# Tuning an antibody Fv against an Arc-like DNA binding domain

The target is an Arc-like DNA binding domain-containing protein from Sphingomonadales.

Target sequence (residues cited without a prefix): MRRKRQALYEADFVQCKVQIPVSFGERLKELKAAHKMRGLDNVVSAMIRKVEANYSPDDLVAPPPPEDHMNLKQIAIHIPREHHAFLEAVAHRNRGVTLGTALETVGAYVKDLTPAPVQLALIENEDTASG

Starting Fv (heavy chain H: and light chain L:, each numbered sequentially): VH: EVKLEESGGGLVQPGGSMKLSCAASGFTFRKTTMDWVRQSPEKGLEWVAEIRNKARNSAIHYAESVKGRFTVSRDDSKSSVYLQMNSLRAEDTGIYYCSGDPFEYWGQGTLVTVSA VL: QVVLTQSPGIMSASPGEKVTITCSASSSYYTYYWFQQKPGTSPKLWIYSDNTLASGVPARFRGSGSGTSYSLTISRMEAEDAATYYCQQYYGNGVTFGGGTKLEIK

Here is the predicted structure of the unmutated complex.
């Protein structure tokens, strides 16, 4: 049916770098551990999938810019192209904020996460493309 | 298939009033932010006002140069946005564009000339 | 208050030349937008989210930079690229456009 790894990697996934608060990065690690996920990429994709199923980009309201300078960190994530496009749409509908802020906004709208489906596990089983 | 059509521009004396209209089609108007942007040779593109959709509490914001003189409004049942301009000044002269989603869709503009 | 300083104001380029247009602002919370406008037409969204090309924009265009300084680059100038380019950024509850760069073909 679907070509397994080749089609998923070449057609479907995008690498991007995002700046996020250290505290949000710690939340992602907690979710990874609580749901026994293989990497932060899987957590991010699961969050986006859950939010996308319930909201459009217009529904997601980003917080105002922080009054104090926050401690930020950069992470690199490798996610499905449609999830990257969703983050871009959220940013666009929120006054052109960064993708990191769009990701935080998605995180604020998720109430829980379901363990990652088979497709995320498949991405990690066959080679060294670990998140 | 997306269309924005501005109307209501023309010649007006300083201190006068004018109301611009913008009719939209081809997208879900009630879910979009709408903006007015004007353009003159001297200032280039200059943002004038925004009116957001219901999910954003229908928030309205103005450029400082027009605050207190201009009023933006929308009618989602008519897919239309309006700009009421009062106490017009020579520096308000320009082509006024209606823009949506935001700034992805642009009308062709309507000329407003404020001159004695 | 955010001021977008755009440079150069006017420039010319021959076909095939690399073109760079620069825009400076004070905010890193918001991304840069770029618009193309040809005489007698409305502005068109060209680049958003710093480096994402709008639908139909040729791959020779690129946005790049960080923080307070962003550039629009054309890797190889073509005649149809002659236009005025504006950068734009949000700030608080407002919007600011740069002064524009008129790009002419030699």
């Amino acid at each position: 049916m679907r070509r397994k790894r080749q089609a998923l990697y070449e057609a479907d996934f995008v690498q991007c770098k995002v700046q996020i608060p250290v505290s949000f990065g710690e939340r992602l690690k907690e979710l990874k551990a609580a749901h026994k996920m293989r990497g932060l990429d899987n957590v991010v994709s699961a969050m986006i999938r859950k939010v996308e199923a319930n909201y459009s980009p217009d529904d997601l309201v980003a917080p105002p810019p922080p009054e104090d300078h926050m401690n930020l960190k950069q992470i690199a994530i490798h996610i499905p192209r449609e999830h990257h496009a969703f983050l871009e749409a959220v940013a666009h509908r929120n006054r052109g904020v960064t993708l990191g802020t769009a990701l935080e906004t998605v995180g604020a709208y998720v109430k829980d996460l379901t363990p990652a489906p088979v497709q995320l596990a498949l991405i990690e089983n066959e080679d060294t493309a670990s998140g | 298939e997306v269309k924005l059509e501005e109307s209501g521009g023309g010649l007006v004396q300083p201190g006068g009033s004018m109301k611009l209209s913008c009719a939209a089609s081809g997208f879900t108007f009630r879910k979009t932010t709408m903006d007015w942007v004007r353009q003159s040779p001297e200032k280039g593109l200059e943002w004038v006002a925004e009116i957001r959709n219901k999910a954003r509490n229908s928030a309205i914001h103005y450029a400082e140069s027009v605050k207190g003189r201009f009023t933006v409004s929308r009618d989602d049942s008519k897919s239309s946005v309006y700009l009421q301009m009062n106490s017009l000044r020579a520096e308000d002269t320009g082509i006024y564009y209606c823009s949506g989603d935001p700034f992805e869709y642009w009308g062709q503009g309507t000329l407003v000339t404020v001159s004695a | 208050q955010v001021v977008l300083t755009q440079s150069p104001g006017i420039m010319s380029a021959s076909p095939g030349e690399k073109v760079t247009i620069t825009c400076s602002a004070s905010s890193s919370y918001y991304t840069y937008y770029w618009f193309q406008q040809k005489p007698g037409t409305s502005p068109k969204l060209w680049i958003y989210s710093d480096n994402t090309l709008a639908s139909g924009v040729p791959a020779r265009f690129r946005g790049s930079g960080s923080g307070t300084s962003y550039s629009l680059t054309i890797s190889r100038m073509e005649a149809e690229d002659a236009a005025t380019y504006y950068c734009q950024q949000y700030y608080g509850n407002g919007v600011t456009f740069g002064g524009g760069t008129k790009l002419e073909i030699k």

All structures and outcomes here are computed predictions of the binding interface, not measurements.

## 1. H:E104D/L:Y90F

Q: H:E104 in CDR-H3 only grazes H92, and L:Y90 in CDR-L3 rests against R95. What follows from shortening the acid and removing the ring's hydroxyl?

A: The variant is a better predicted binder and becomes the parent. H:D104 hydrogen-bonds to H92 and forms a salt bridge with R93, while L:F90 covers both R95 and G96. H:D35 also gains a salt bridge with R95. Better pairing of the two arginines probably helps, though neither edit can be credited alone.

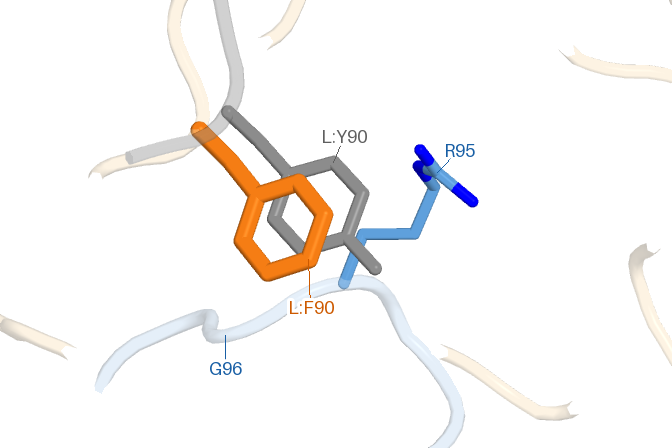
L:Y90F beside R95 and G96, with the old side chain gray, the new one orange and target residues blue. In every panel, a dashed line is a polar contact in that particular model; the text counts only contacts that most of the models share.

## 2. H:T32A/L:Y30D

Q: H:T32 in CDR-H1 has no lasting hold on the target, and L:Y30 in CDR-L1 just brushes T98. How do alanine and aspartate fare?

A: They bring a predicted gain, and both are carried forward. H:A32 stays out of contact, L:D30 settles against G96, and H:P102 now reaches R95. A smaller residue may fit this target loop better, but these modest changes do not fully explain the result.

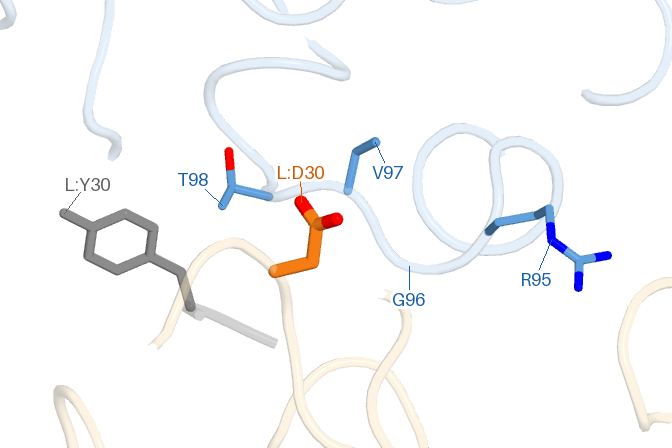
L:Y30D near target residues R95 to T98.

## 3. H:D101F/H:P102V

Q: In CDR-H3, H:D101 forms a salt bridge with R93 but lies near the like-charged D58, and H:P102 touches H92 and R95. What do two hydrophobic replacements do?

A: Predicted binding is about the same, so the parent stays. H:F101 lies against D58 and R93, H:V102 adds contact with R93, and H:K31 pairs with D58. Extra packing and relief from repulsion may offset the lost salt bridge.

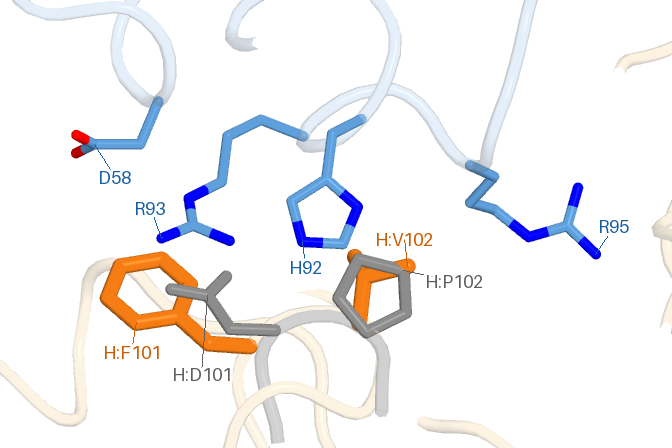
H:D101F/H:P102V with D58, H92, R93 and R95.

## 4. L:Y48K/L:F90I

Q: The framework residue L:Y48 leans on H92, and L:F90 spans R95 and G96. What happens when lysine and isoleucine replace these rings?

A: This is a far poorer predicted binder. L:K48 makes a salt bridge with E88 but leaves H92, and L:I90 keeps only R95. The backbone-to-backbone hydrogen bond between L:T31 and G96 disappears, as does the bond from L:T52 to E88. One new charge pair apparently cannot replace that fit.

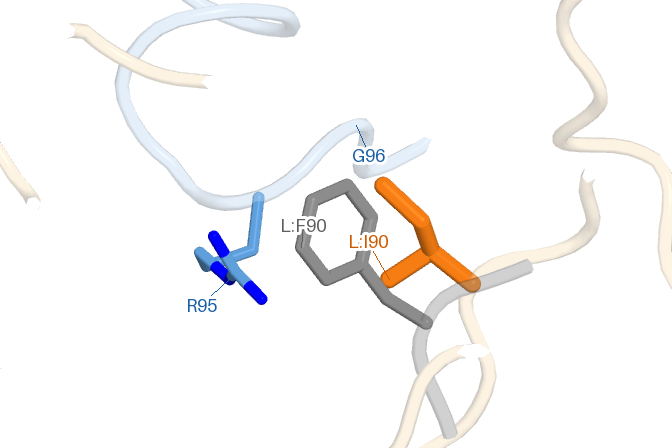
L:F90I beside R95 and G96.

## 5. H:D101G/L:D30E/L:F90I

Q: H:D101 pairs with R93, L:D30 touches G96, and L:F90 meets R95 and G96. What comes of glycine, a longer acid and isoleucine, respectively?

A: The result is a large predicted loss. H:G101 retains only a backbone hydrogen bond to R93, and both light-chain replacements lose G96. The same L:T31 and L:T52 bonds break as in variant 4, which casts suspicion on the shared L:F90I without isolating it.

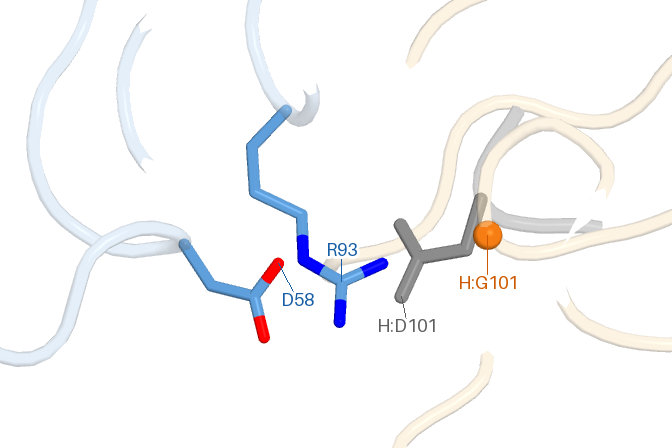
H:D101G with D58 and R93.

## 6. H:T33E/H:R56V

Q: H:T33 in CDR-H1 skims R95. H:R56 in CDR-H2 touches V61 and hydrogen-bonds to N94 and the backbone of D58 and L60. How do glutamate and valine compare?

A: They make a poorer predicted binder. H:E33 gains a salt bridge with R95, while H:V56 keeps only the V61 contact. R95 already has H:D35 and H:E50 as partners, so another acid may add little, and valine offers no polar group. Either edit could be responsible.

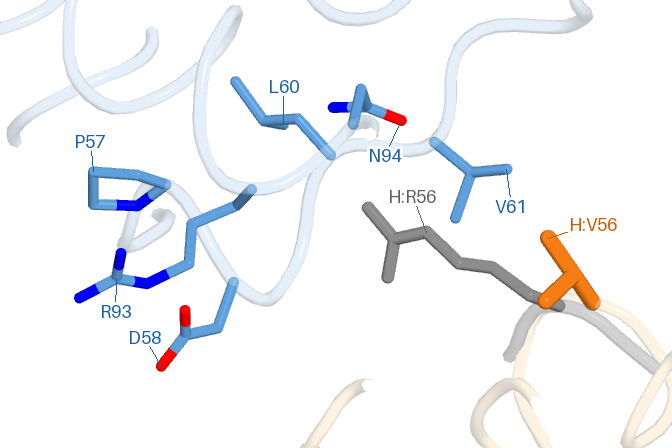
H:R56V near P57, D58, L60, V61, R93 and N94.

## 7. L:Y29D/L:Y33H

Q: In CDR-L1, L:Y29 hardly reaches T98, while L:Y33 hydrogen-bonds to H92 and lies against H92 and G96. What is the effect of replacing both tyrosines?

A: The predicted loss is large. L:D29 is out of contact, L:H33 only grazes its neighbours, and H:D101 and H:D104 each lose a contact with H92. Histidine is probably too short to fill the tyrosine's place, although L:Y29D may contribute.

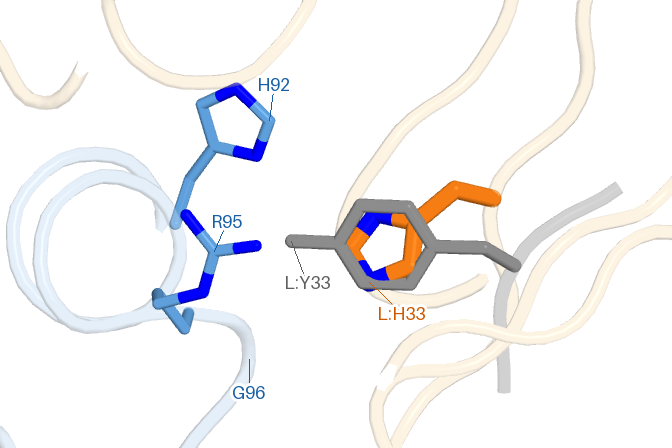
L:Y33H with H92, R95 and G96.

## 8. H:D35S/L:S49Q

Q: H:D35 in CDR-H1 forms a salt bridge with R95, and L:S49 in CDR-L2 sits at the fringe of E88 and A91. What if the first shrinks and the second grows?

A: The variant is a much poorer predicted binder. L:Q49 reaches A91, G96 and the V97 backbone, and CDR-L3 gains backbone bonds to R95. However, H:S35 loses the salt bridge, and CDR-H3 loosens its hold on H92. The added contacts seem to be worth less than those surrendered.

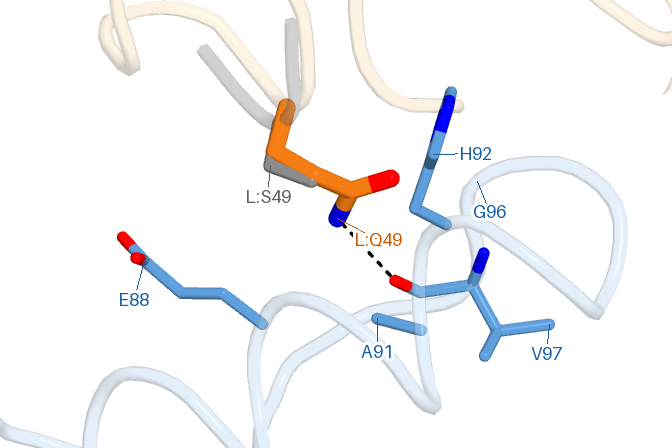
L:S49Q among E88, A91, H92, G96 and V97.

## 9. H:D104Y/L:F90Q

Q: H:D104 engages H92 and R93, and L:F90 lies over R95 and G96. How does the Fv respond to a ring in place of the acid and an amide in place of the ring?

A: It shows a large predicted loss, with no reliable model of the complex. New contacts therefore cannot be read, but removing both a partner for R93 and a flat surface for R95 is a plausible cause.

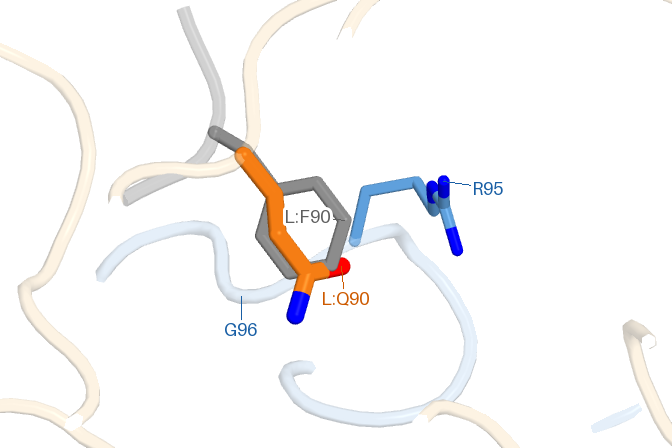
L:F90Q beside R95 and G96.

## 10. H:D101H/H:P102V/L:T31S

Q: H:D101 pairs with R93 near D58, and H:P102 touches H92 and R95. L:T31 in CDR-L1 hydrogen-bonds to the G96 backbone and touches T98. What do histidine, valine and serine bring?

A: Predicted binding is essentially unchanged, and the parent is kept. H:H101 hydrogen-bonds to both D58 and R93, and H:V102 adds contact with R93. L:S31 loses T98 and the backbone-to-backbone bond with G96. Heavy-chain gains may be cancelling light-chain losses.

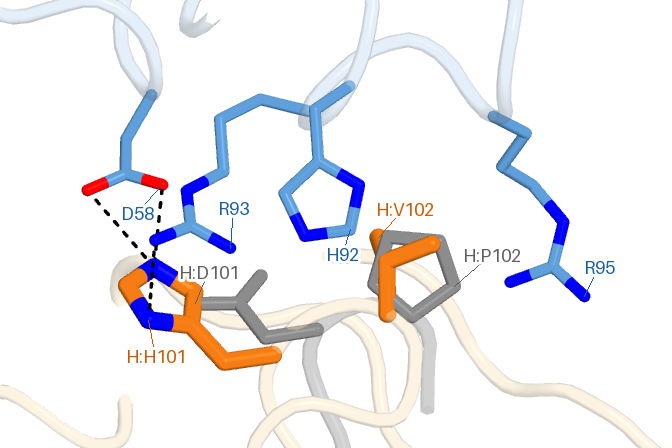
H:D101H/H:P102V with D58, H92, R93 and R95.

## 11. L:Y29W/L:Y33R/L:F90W

Q: L:Y29 brushes T98, L:Y33 holds H92 and G96, and L:F90 meets R95 and G96. What happens with two tryptophans and an arginine?

A: This is a far poorer predicted binder, and its placement on the target is uncertain. Tryptophan may crowd the loop at G96, and arginine would add positive charge near R95, but no dependable contacts confirm either idea.

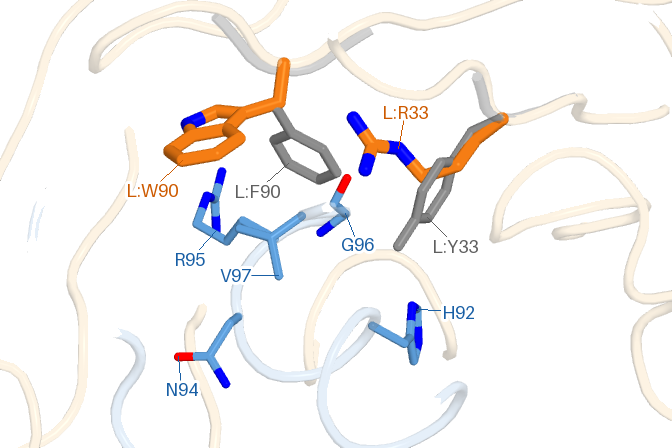
L:F90W/L:Y33R overlaid on the parent's pose, with H92 and N94 to V97.

## 12. H:R56M/L:Y33Q/L:F90A

Q: H:R56 bonds to D58, L60 and N94, while L:Y33 and L:F90 flank G96. How do methionine, glutamine and alanine perform in their places?

A: A large predicted loss follows, and no trustworthy binding geometry emerges. Removing both rings probably leaves H92, R95 and G96 poorly supported. The part played by H:R56M cannot be separated out.

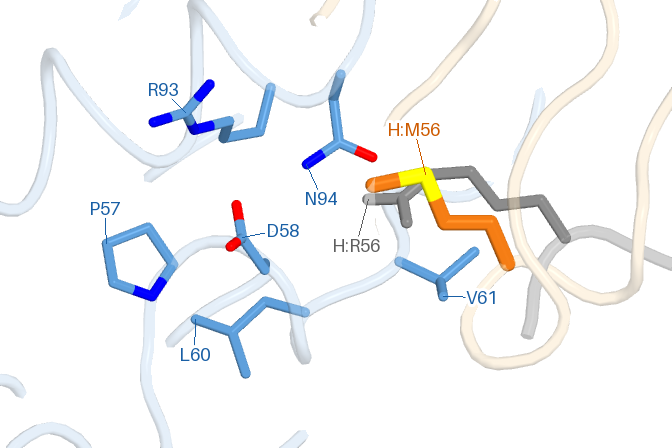
H:R56M near P57, D58, L60, V61, R93 and N94.

## 13. H:T33D/L:S49E

Q: H:T33 lightly touches R95, and L:S49 lightly touches E88 and A91. What does an acid at each position do?

A: The pair gives a much poorer predicted binder, with no convincing docked structure. L:E49 might repel E88, and H:D33 might crowd the acids already around R95. Both explanations rest on the parent's geometry.

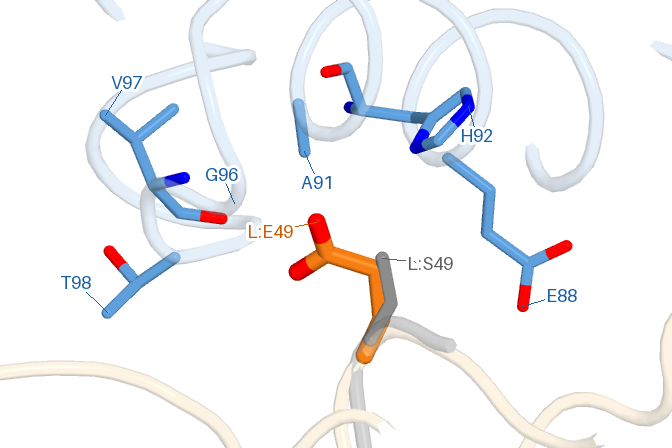
L:S49E overlaid on the parent's pose, with E88, A91, H92 and G96 to T98.

## 14. H:R56N/H:D101H/H:P102V

Q: H:R56 touches V61 and bonds to D58, L60 and N94. H:D101 pairs with R93, and H:P102 meets H92 and R95. What comes of asparagine alongside histidine and valine?

A: The outcome is a predicted gain, and this variant becomes the parent. H:H101 again bridges D58 and R93, and H:V102 contacts H92, R93 and R95. H:N56 keeps only V61, but H:N53 now bonds to the D58 backbone and H:A55 meets D59.

The shorter residue may let CDR-H2 settle closer. Evidently the arginine's hydrogen bonds, also lost in variant 6, are dispensable in this setting. Variant 10 differs at both H:56 and L:31, so the gain cannot be assigned to H:R56N alone.

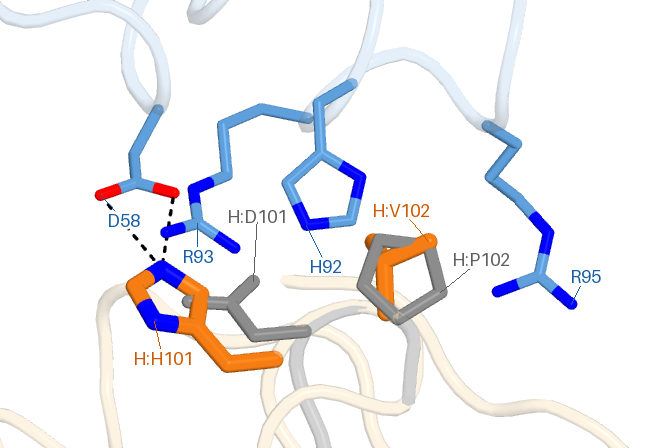
H:D101H/H:P102V with D58, H92, R93 and R95.

## 15. H:D35N/L:Y29F

Q: H:D35 forms a salt bridge with R95, and L:Y29 just reaches T98. What follows from swapping each for a residue of similar shape?

A: The predicted loss is large, and the complex cannot be modelled with confidence. Asparagine keeps aspartate's size but lacks its charge. Together with variant 8, this suggests that R95 needs an acid here, though L:Y29F may share the blame.

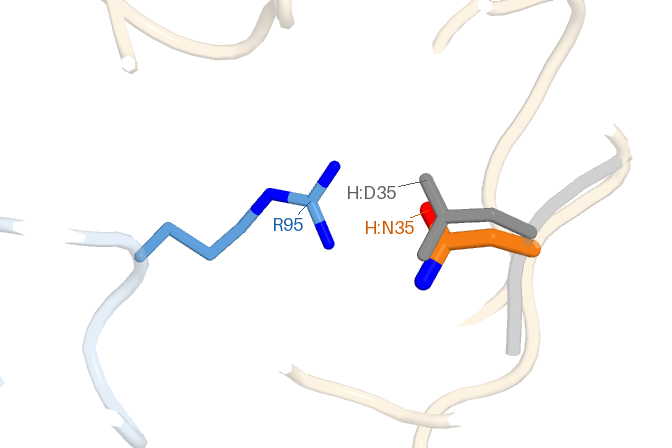
H:D35N overlaid on the parent's pose, with R95.

## What this target wants

The best design is variant 14, a far better predicted binder than the start, with a confidently modelled interface. It carries H:T32A/H:R56N/H:D101H/H:P102V/H:E104D/L:Y30D/L:Y90F.

Final Fv: VH: EVKLEESGGGLVQPGGSMKLSCAASGFTFRKATMDWVRQSPEKGLEWVAEIRNKANNSAIHYAESVKGRFTVSRDDSKSSVYLQMNSLRAEDTGIYYCSGHVFDYWGQGTLVTVSA VL: QVVLTQSPGIMSASPGEKVTITCSASSSYDTYYWFQQKPGTSPKLWIYSDNTLASGVPARFRGSGSGTSYSLTISRMEAEDAATYYCQQFYGNGVTFGGGTKLEIK

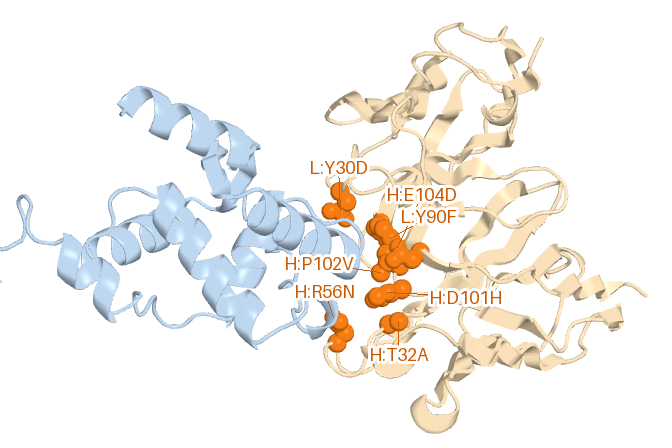
The final complex, with the target pale blue, the binder pale orange and side chains that differ from the start as orange spheres.

The predictions favor a binder centred on the helical residues H92 and R93 and the adjoining loop at R95 and G96. They favor acids at H:35 and H:50 for R95, and a short acid at H:104 for H92 and R93. Aromatic rings supply the close fit: L:Y33 and L:Y48 against H92, and L:F90 against R95 and G96. L:T31 holds the G96 backbone, and L:T52 bonds to E88.

Toward D58, D59 and V61, the favored combination is histidine at H:101, able to bond to both an acid and a base, with valine at H:102 and asparagine at H:56.

Because the edits came in groups, the warnings for single positions are inferences. The predictions argue against neutralizing H:D35, replacing L:Y33, L:Y48 or L:F90, adding an acid at H:33, and enlarging L:S49. They also disfavor buying a new salt bridge at the expense of the existing fit around H92 and G96.